Designing a minibinder against a gamma-butyrobetaine hydroxylase-like domain

This site posed a problem of mixed chemistry. Its aromatic and aliphatic side chains lay among acids, bases and exposed backbone, so a binder had to cover greasy surface without stranding polar groups away from water. The target was a gamma-butyrobetaine hydroxylase-like N-terminal domain-containing protein from Planctomycetota, possibly just one domain of it, and the binder was a helical protein of 74 residues. Every structure and binding effect here, however plausible, was computed rather than measured.

Target sequence: MIPQPTELKLLNPDTLQIAWNDGLVGRITIRELRENCPCANCIEKRSKPEPIALLPILKAEETQPLRITKMDPQGRYAYAIDFSDGHNTGLFTLDLLRELGEVVGDEGIGE

Starting binder: GPEEDLEDLKKIAKILFNQIKQVIKKGSPTAIITISELLYQLGKVIENFLEDNPDMREEAFKVIKEVFKEIMNN

The two are predicted to dock like this:
């Protein structure tokens, strides 16, 4: 069974927090959401064979403010998320949102 | 309820099958990987639907077949 979100909250302009009905709380940066967008074009970009030619010293993307401009539930199964860079094709399944989240206080899992 | 859940499943299936259609049309070297990921996403949504609506398996697959036919076969 896939857990369901009970609360979605922007802690600050850069961080989304999601609480789940099994007690887990996860945090995801807006940049992380955008870089893991599950649409076809983004999957294709992540599948390219040469990410290593440039070391992970990120320069241009870090100078542009990235924000969520819209977050629209698609029933109880996914969220459509629009970003300030104009990207609006992201359909984030609950499984993906849970996977991307950095667990906050994991005391509630397993006792 | 269950009818709204079916409508939501249909909507999501349309979004994902349209993306699959575009990937096939584009013919990129990563098409198989991309299609596999999109089908995985659909599978997770179907699982969630059936978790909430365990008696509606046949209805779910009927909807998926209808959307596939609509999107892929015009």
């Amino acid at each position: 069974m896939i857990p369901q979100p009970t609360e979605l909250k922007l802690l600050n302009p850069d961080t989304l927090q999601i609480a789940w009905n099994d007690g887990l709380v996860g945090r995801i940066t807006i940049r992380e959401l955008r870089e893991n967008c599950p649409c076809a074009n983004c999957i294709e970009k992540r599948s390219k064979p040469e990410p290593i030619a440039l070391l992970p010293i990120l320069k241009a993307e870090e100078t542009q403010p990235l924000r969520i401009t819209k977050m629209d539930p698609q029933g109880r199964y996914a969220y459509a998320i629009d970003f300030s860079d104009g990207h609006n094709t992201g359909l984030f399944t609950l499984d993906l949102l849970r996977e991307l989240g950095e667990v906050v206080g994991d005391e509630g899992i397993g006792e | 309820g269950p009818e709204e859940d079916l409508e939501d499943l249909k909507k999501i299936a349309k979004i994902l099958f349209n993306q699959i259609k575009q990937v096939i049309k584009k013919g990129s070297p990563t098409a198989i990987i991309t299609i596999s990921e999109l089908l995985y996403q659909l599978g997770k949504v179907i699982e969630n639907f059936l978790e909430d609506n365990p008696d509606m398996r046949e209805e779910a697959f009927k909807v998926i077949k209808e959307v596939f036919k609509e999107i892929m076969n015009n």

In the starting model, the binder's first helix ran from the target's Arg76, past Tyr77 and Leu91, to Ala40 and Glu44. A loop reached the target's Ser47, and the second helix returned across Ile43, Pro38, Asp95 and Tyr77. Each variant was made from, and compared with, the best design up to that point, called the working design.

1. The first variant changed the binder's Ile12 to Met, Lys26 to His, Leu38 to Ile and Glu51 to Arg, and predicted affinity was far lower. Ile12 had rested against the target's Gln74, Tyr77 and Leu91, Leu38 against its Ile43, and Lys26 had formed a salt bridge with its Glu44. Histidine, shorter and mostly neutral, would replace that lysine poorly, but the variant could not be placed reliably, leaving the cause open.

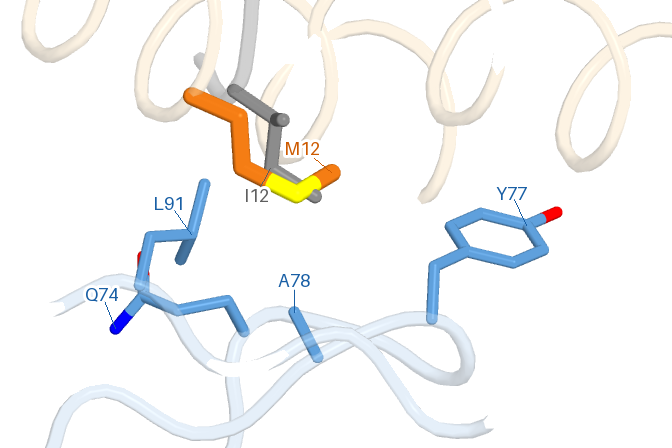
Binder Ile12 to Met beside target Gln74, Tyr77 and Leu91, with the old side chain in gray, the new one in orange and target residues in blue. These views use one predicted model apiece and draw its polar contacts as dashes; some don't hold up in repeat predictions, and the text doesn't count them.

2. With Thr34 to Ile, Leu38 to Arg, Gln41 to Met and Asn53 to Ile, computed binding went down sharply. No trustworthy complex emerged. Thr34 and Leu38 had both met the target's Ile43, and Gln41 had hydrogen-bonded to the backbone of target Pro38. Arginine brought charge to a greasy contact and methionine could not donate that bond, so either might have contributed.

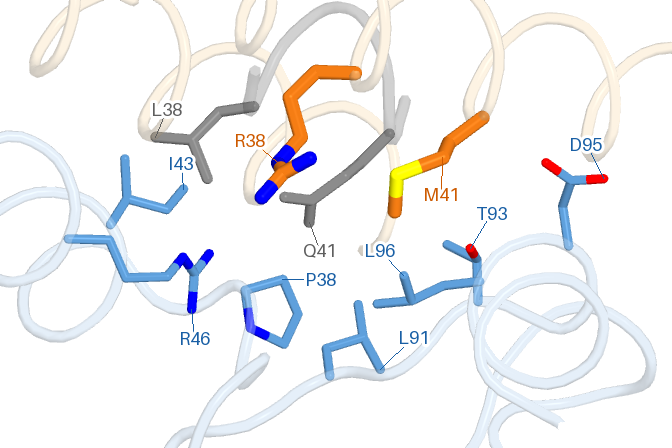
Binder Gln41 to Met and Leu38 to Arg, near target Pro38, Ile43 and Thr93.

3. Asp8 to Leu, together with Val45 to Met, was disfavored by the calculation. Asp8 had lain against the target's Gly75 and Tyr77, whereas leucine met Gln74, which the binder's Ile12 no longer reached. Met45 kept the valine's contact with target Tyr77 and added Thr93. The larger side chains may have disturbed the fit around that tyrosine.

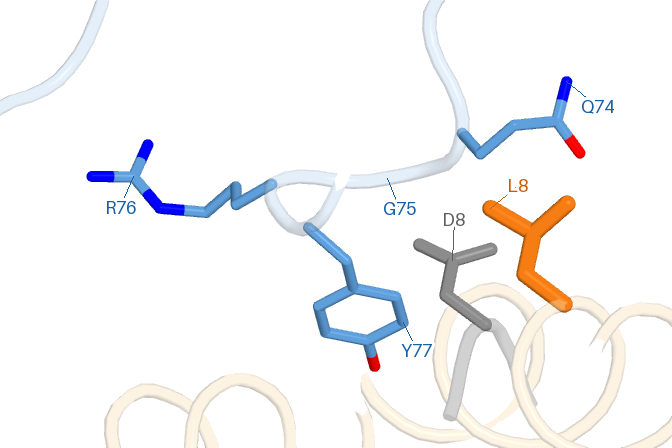
Binder Asp8 to Leu, with target Gln74, Gly75, Arg76 and Tyr77.

4. A variant carrying Ile12 to Thr, Ile15 to Arg, Glu37 to Lys and Glu51 to Ile was predicted to bind more weakly. Its position on the target was uncertain. Both original isoleucines had faced the target's Gln74 and Leu91, Ile15 only glancingly, so polar replacements plausibly weakened a hydrophobic patch. The charge reversal beside target Ile43 could also have mattered.

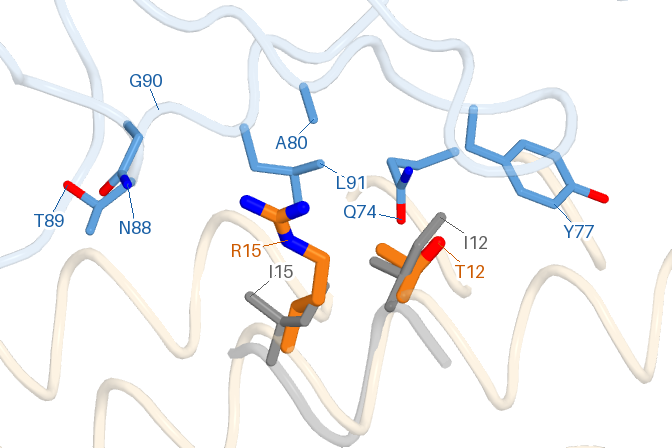
Binder Ile15 to Arg and Ile12 to Thr, near target Gln74, Tyr77 and Leu91.

5. When Lys44 to Glu was paired with Val45 to Phe, predicted affinity was lower. The lysine had formed a salt bridge with the target's Asp95, while the glutamate, now of like charge, found no lasting partner. Phe45 spread from target Tyr77 onto Ala78, Leu91 and Thr93, but the binder's Phe49 lost its hold on Tyr77. Repulsion and crowding were both possible explanations.

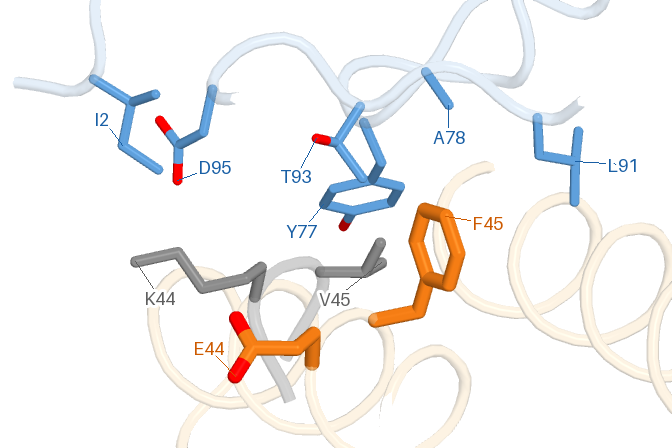
Binder Val45 to Phe and Lys44 to Glu, with target Tyr77, Leu91, Thr93 and Asp95.

6. Ile33 to Lys and Glu66 to Asp came next, and computed binding went up. Ile33 had only grazed the target's Ser47, whereas the long, flexible lysine hydrogen-bonded to it. Position 66, in the third helix, stayed clear of the target. The new bond was the visible difference, though neither mutation was tested alone. Both entered the working design.

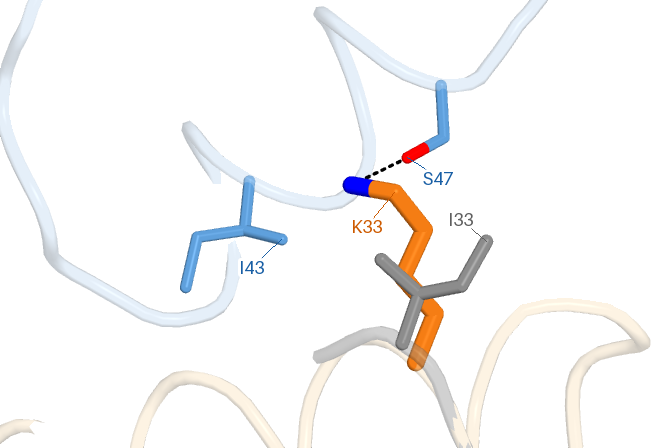
Binder Ile33 to Lys, beside target Ile43 and Ser47.

7. The combination of Asp8 to Tyr, Ile12 to Met, Ile15 to Lys and Gln19 to Met was strongly disfavored by the calculation. It yielded no dependable binding geometry. All these positions lined the first helix, where Asp8 and Ile12 had met the target's Tyr77 and Gln19 had hydrogen-bonded to the backbone of its Ala40. Added bulk and the loss of the glutamine's amide were reasonable suspects.

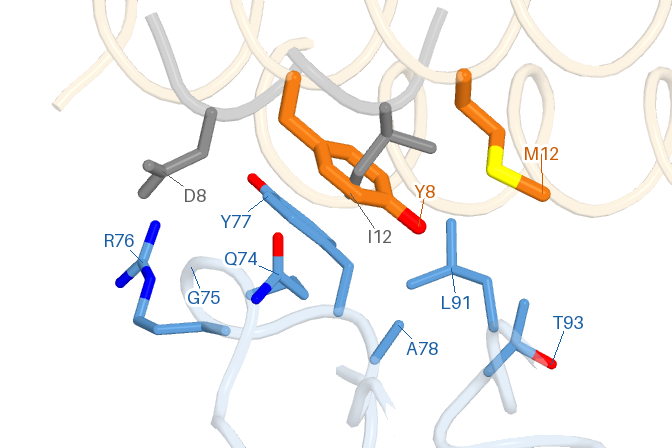
Binder Asp8 to Tyr and Ile12 to Met, near target Gln74, Gly75, Tyr77 and Leu91.

8. With Leu16 to Tyr and Lys44 to Ile, the binder was predicted to bind much more tightly. Tyr16 lay against the target's Leu91, as leucine had, and Ile44 still touched target Asp95 without the salt bridge. Elsewhere, the binder's Ile15 settled onto Leu91 and its Asn48 gained a hydrogen bond to Asp95, while its Gln19 left target Cys39. Better coverage of Leu91 and a new polar partner for the aspartate may have outweighed the exposed ion pair. Both mutations were carried forward.

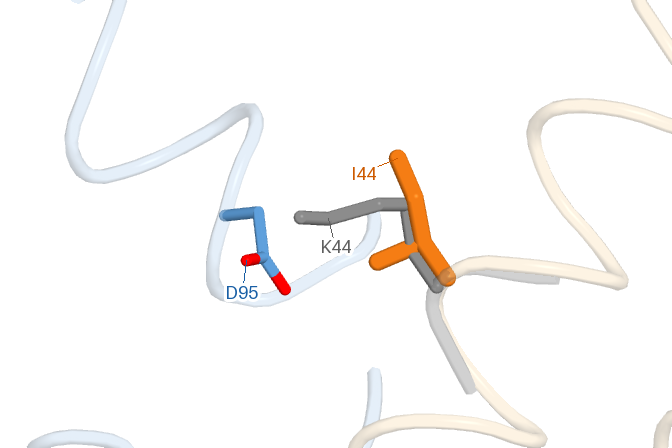
Binder Lys44 to Ile, next to target Asp95.

9. Predicted affinity was higher after Thr30 to Val, Thr34 to Val, Ile44 to Val and Phe61 to Ile. In the loop, Thr30 had touched the target's Ser47, and valine extended the contact to its Glu44 and Lys48. Val34 kept the threonine's neighbors, target Ala40, Ile43 and Glu44. Val44 stayed against target Asp95, and position 61 remained off the interface. Exchanging threonine's hydroxyl for a methyl preserves shape and makes burial cheaper, which may have helped. The whole set joined the working design.

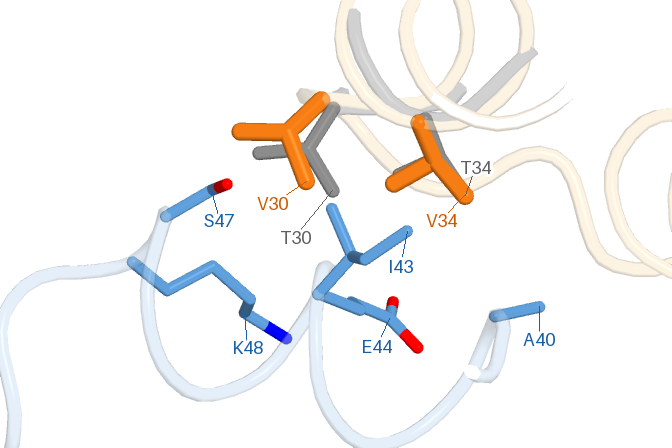
Binder Thr34 to Val and Thr30 to Val, with target Ala40, Ile43, Glu44, Ser47 and Lys48.

10. Lys33 to Tyr with Glu37 to Ala left computed binding about the same. The lysine had by then been resting against the target's Ser47; tyrosine did likewise and also reached Ile43, which Ala37 still touched. Meanwhile, the binder's Lys26 lost its packing against target Glu44, and its Val30 left Ser47. Gains and losses perhaps cancelled, and the working design stood.

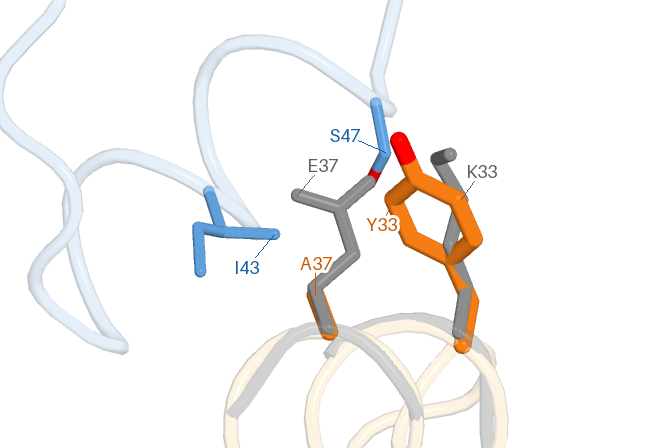
Binder Lys33 to Tyr and Glu37 to Ala, beside target Ile43 and Ser47.

11. For Val34 to Leu and Gln41 to Leu, predicted affinity was much lower. Leu34 kept the target's Ile43 and Glu44 but lost Ala40. Leu41 merely brushed target Pro38 and Thr93, without the glutamine's backbone hydrogen bond. The binder's Gln19, Lys26 and Val30 also lost contacts, suggesting that extra bulk, the missing bond or both had loosened this end of the interface.

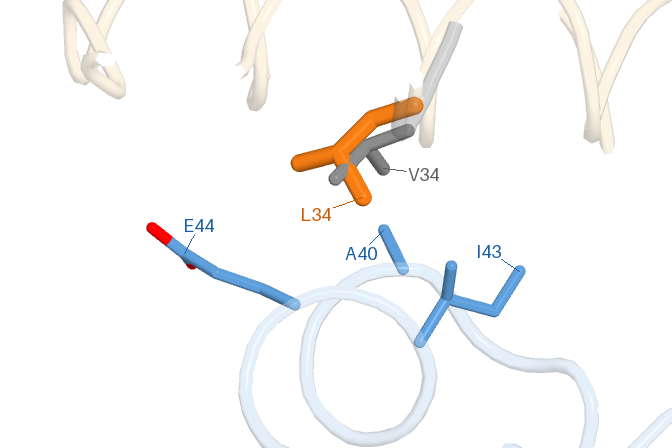
Binder Val34 to Leu, with target Ala40, Ile43 and Glu44.

12. The calculation was essentially indifferent to Lys33 to Ile plus Glu51 to Leu, and neither was kept. Ile33 hardly reached the target's Ser47, and Leu51 gave up the glutamate's packing and backbone hydrogen bond at target Met1. These peripheral contacts seemed dispensable here, a caution against giving Lys33 too much credit for the sixth variant.

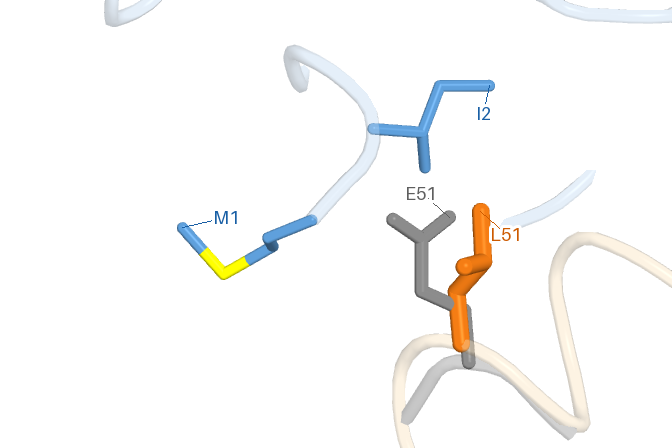
Binder Glu51 to Leu, near target Met1 and Ile2.

13. Computed binding went down steeply with Lys11 to His, Val30 to Glu, Leu38 to Glu and Asn53 to Ile. Glu30 still touched the target's Ser47 and Lys48 but put a negative charge close to its Glu44. Glu38 kept target Ala40 and lost the leucine's contact with Ile43. His11 gained a hydrogen bond to target Gln74, and position 53 remained marginal. The new acids, replacing hydrophobic contacts, were the likeliest burden.

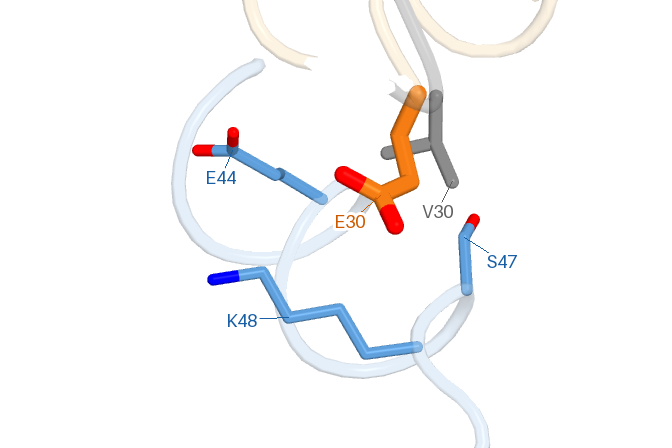
Binder Val30 to Glu, with target Glu44, Ser47 and Lys48.

14. After Lys11 to Arg and Val30 to Ala, predicted affinity was roughly unchanged. Arginine hydrogen-bonded to the target's Gln74, where lysine had had no stable partner. Alanine only skimmed target Glu44 and Ser47, and the binder's Gln19 and Lys26 lost some packing. The new bond may have offset those losses, or they may have cost little. The working design was retained.

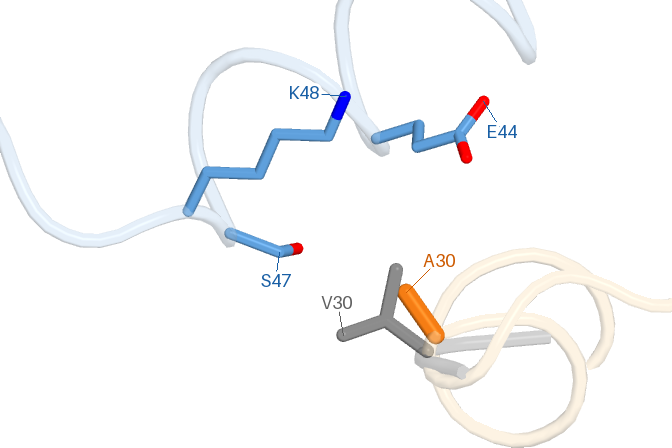
Binder Val30 to Ala, facing target Glu44, Ser47 and Lys48.

15. The variant with Tyr16 to Phe, Gln22 to Asn, Val30 to Ser and Glu51 to Leu was predicted to bind more weakly. Phe16 still met the target's Leu91, and position 22 stayed out of contact. Ser30 made only faint contact with target Glu44 and Ser47, Leu51 left target Met1, and the binder's Lys26 lost packing against Glu44. Since Ala30 and Leu51 had each appeared in neutral variants, serine's polarity or the missing tyrosine hydroxyl might have mattered, but the contacts did not settle it.

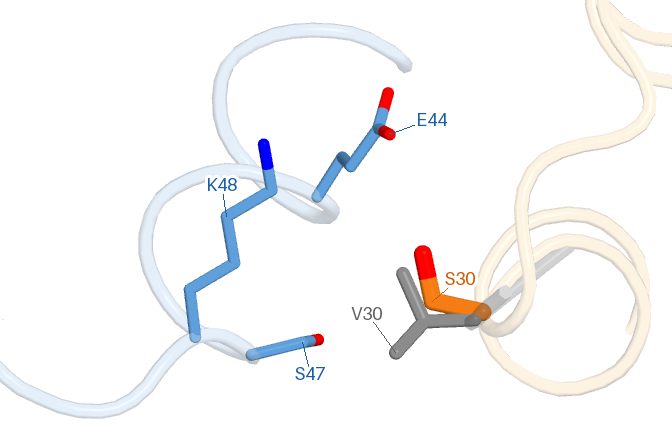
Binder Val30 to Ser, near target Glu44, Ser47 and Lys48.

16. Asn48 to Ser with Glu51 to Tyr made no appreciable difference to computed binding. Serine kept the target's Tyr77 but lost Ile2 and the hydrogen bond to Asp95. Tyr51 reproduced the glutamate's contacts with target Met1, and the binder's Pro29 gained one with target Lys48. The bond to Asp95 thus appeared replaceable, at least in this pairing. Neither mutation was adopted.

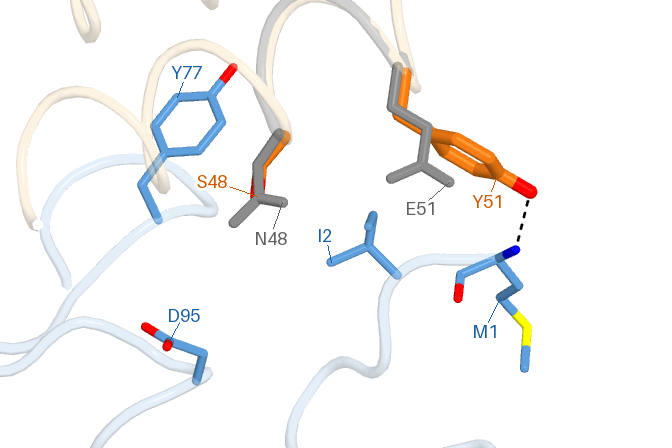
Binder Asn48 to Ser and Glu51 to Tyr, with target Met1, Ile2, Tyr77 and Asp95.

17. Gln19 to Arg and Val34 to Lys were heavily disfavored by the calculation. The model could not settle on a convincing complex. Both original residues had lain against the target's Ala40, with Gln19 hydrogen-bonded to its backbone. Long, charged side chains probably fitted badly in so close an approach.

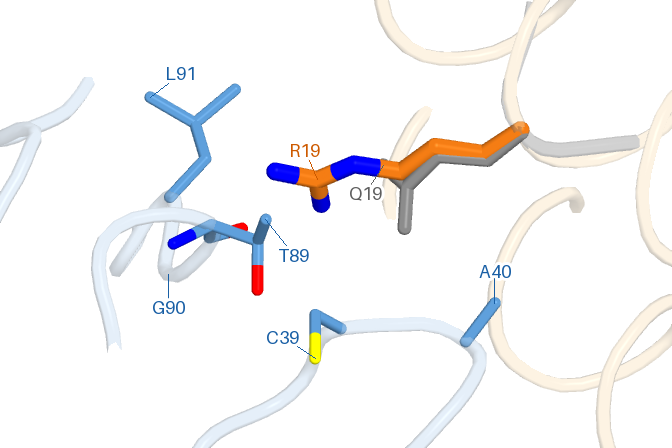
Binder Gln19 to Arg, with the variant laid onto the earlier design's pose, near target Cys39, Ala40 and Leu91.

18. With Gln19 to Met and Phe49 to Lys, predicted affinity was far lower. Methionine scarcely met the target's Ala40 and lacked the backbone hydrogen bond, while Lys49 abandoned the phenylalanine's contact with target Tyr77. The binder's Asp5 also lost its salt bridge to target Arg76, Asp8 lost Gly75, and Ile12 lost Gln74. Weakening separate anchors together seemed to have unseated the first helix.

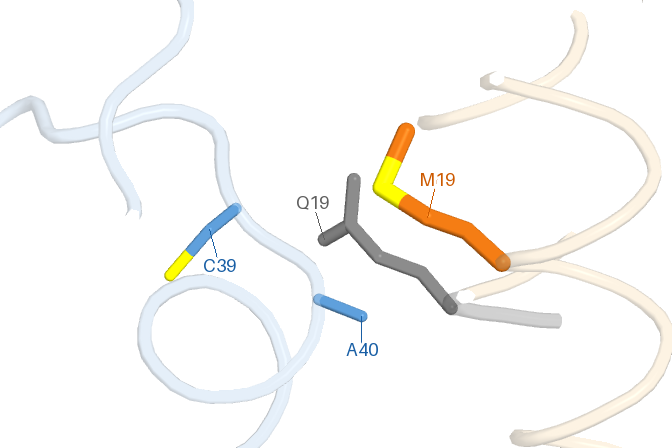
Binder Gln19 to Met, beside target Cys39 and Ala40.

The best design overall was the ninth variant, predicted to bind much more tightly than the start and with a confidently modelled interface. Relative to the start, it carried Leu16 to Tyr, Thr30 to Val, Ile33 to Lys, Thr34 to Val, Lys44 to Val, Phe61 to Ile and Glu66 to Asp.

Final binder: GPEEDLEDLKKIAKIYFNQIKQVIKKGSPVAIKVISELLYQLGVVIENFLEDNPDMREEAIKVIKDVFKEIMNN

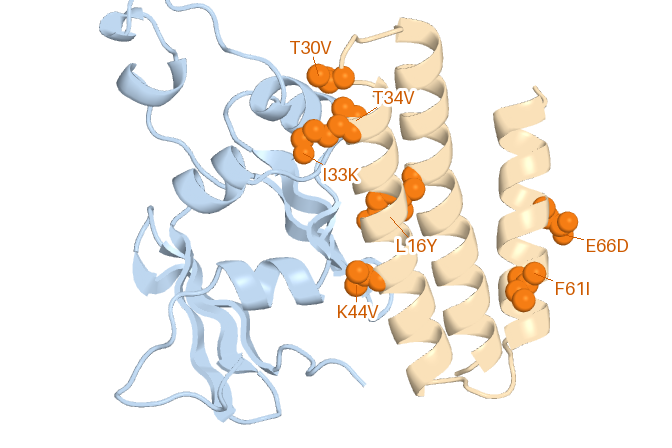
The whole final complex, with the target in pale blue, the binder in pale orange and side chains that differ from the start as orange spheres.

Because mutations always came in groups, each preference remained an inference. The predictions favored hydrophobic cover for the target's Tyr77 and Leu91, supplied by the binder's Ile12, Ile15, Tyr16, Val45 and Phe49. Along the target's helix from Ala40 to Ser47, they favored compact apolar side chains, with Val30, Val34 and Leu38 on the binder, and beside target Asp95 they favored isoleucine or valine at binder position 44.

The favored designs also kept well-placed polar groups. The binder's Gln19 and Gln41 bonded to the target backbone at Ala40 and Pro38, its Asp5 and Asp52 paired with target Arg76, and its Lys26 paired with target Glu44. Binder positions 33, 37, 48 and 51 allowed some latitude. The predictions argued against acids facing the target's Glu44 or Asp95, charge in the hydrophobic contacts, larger side chains at binder positions 8, 34 and 45, and replacing either backbone-binding glutamine.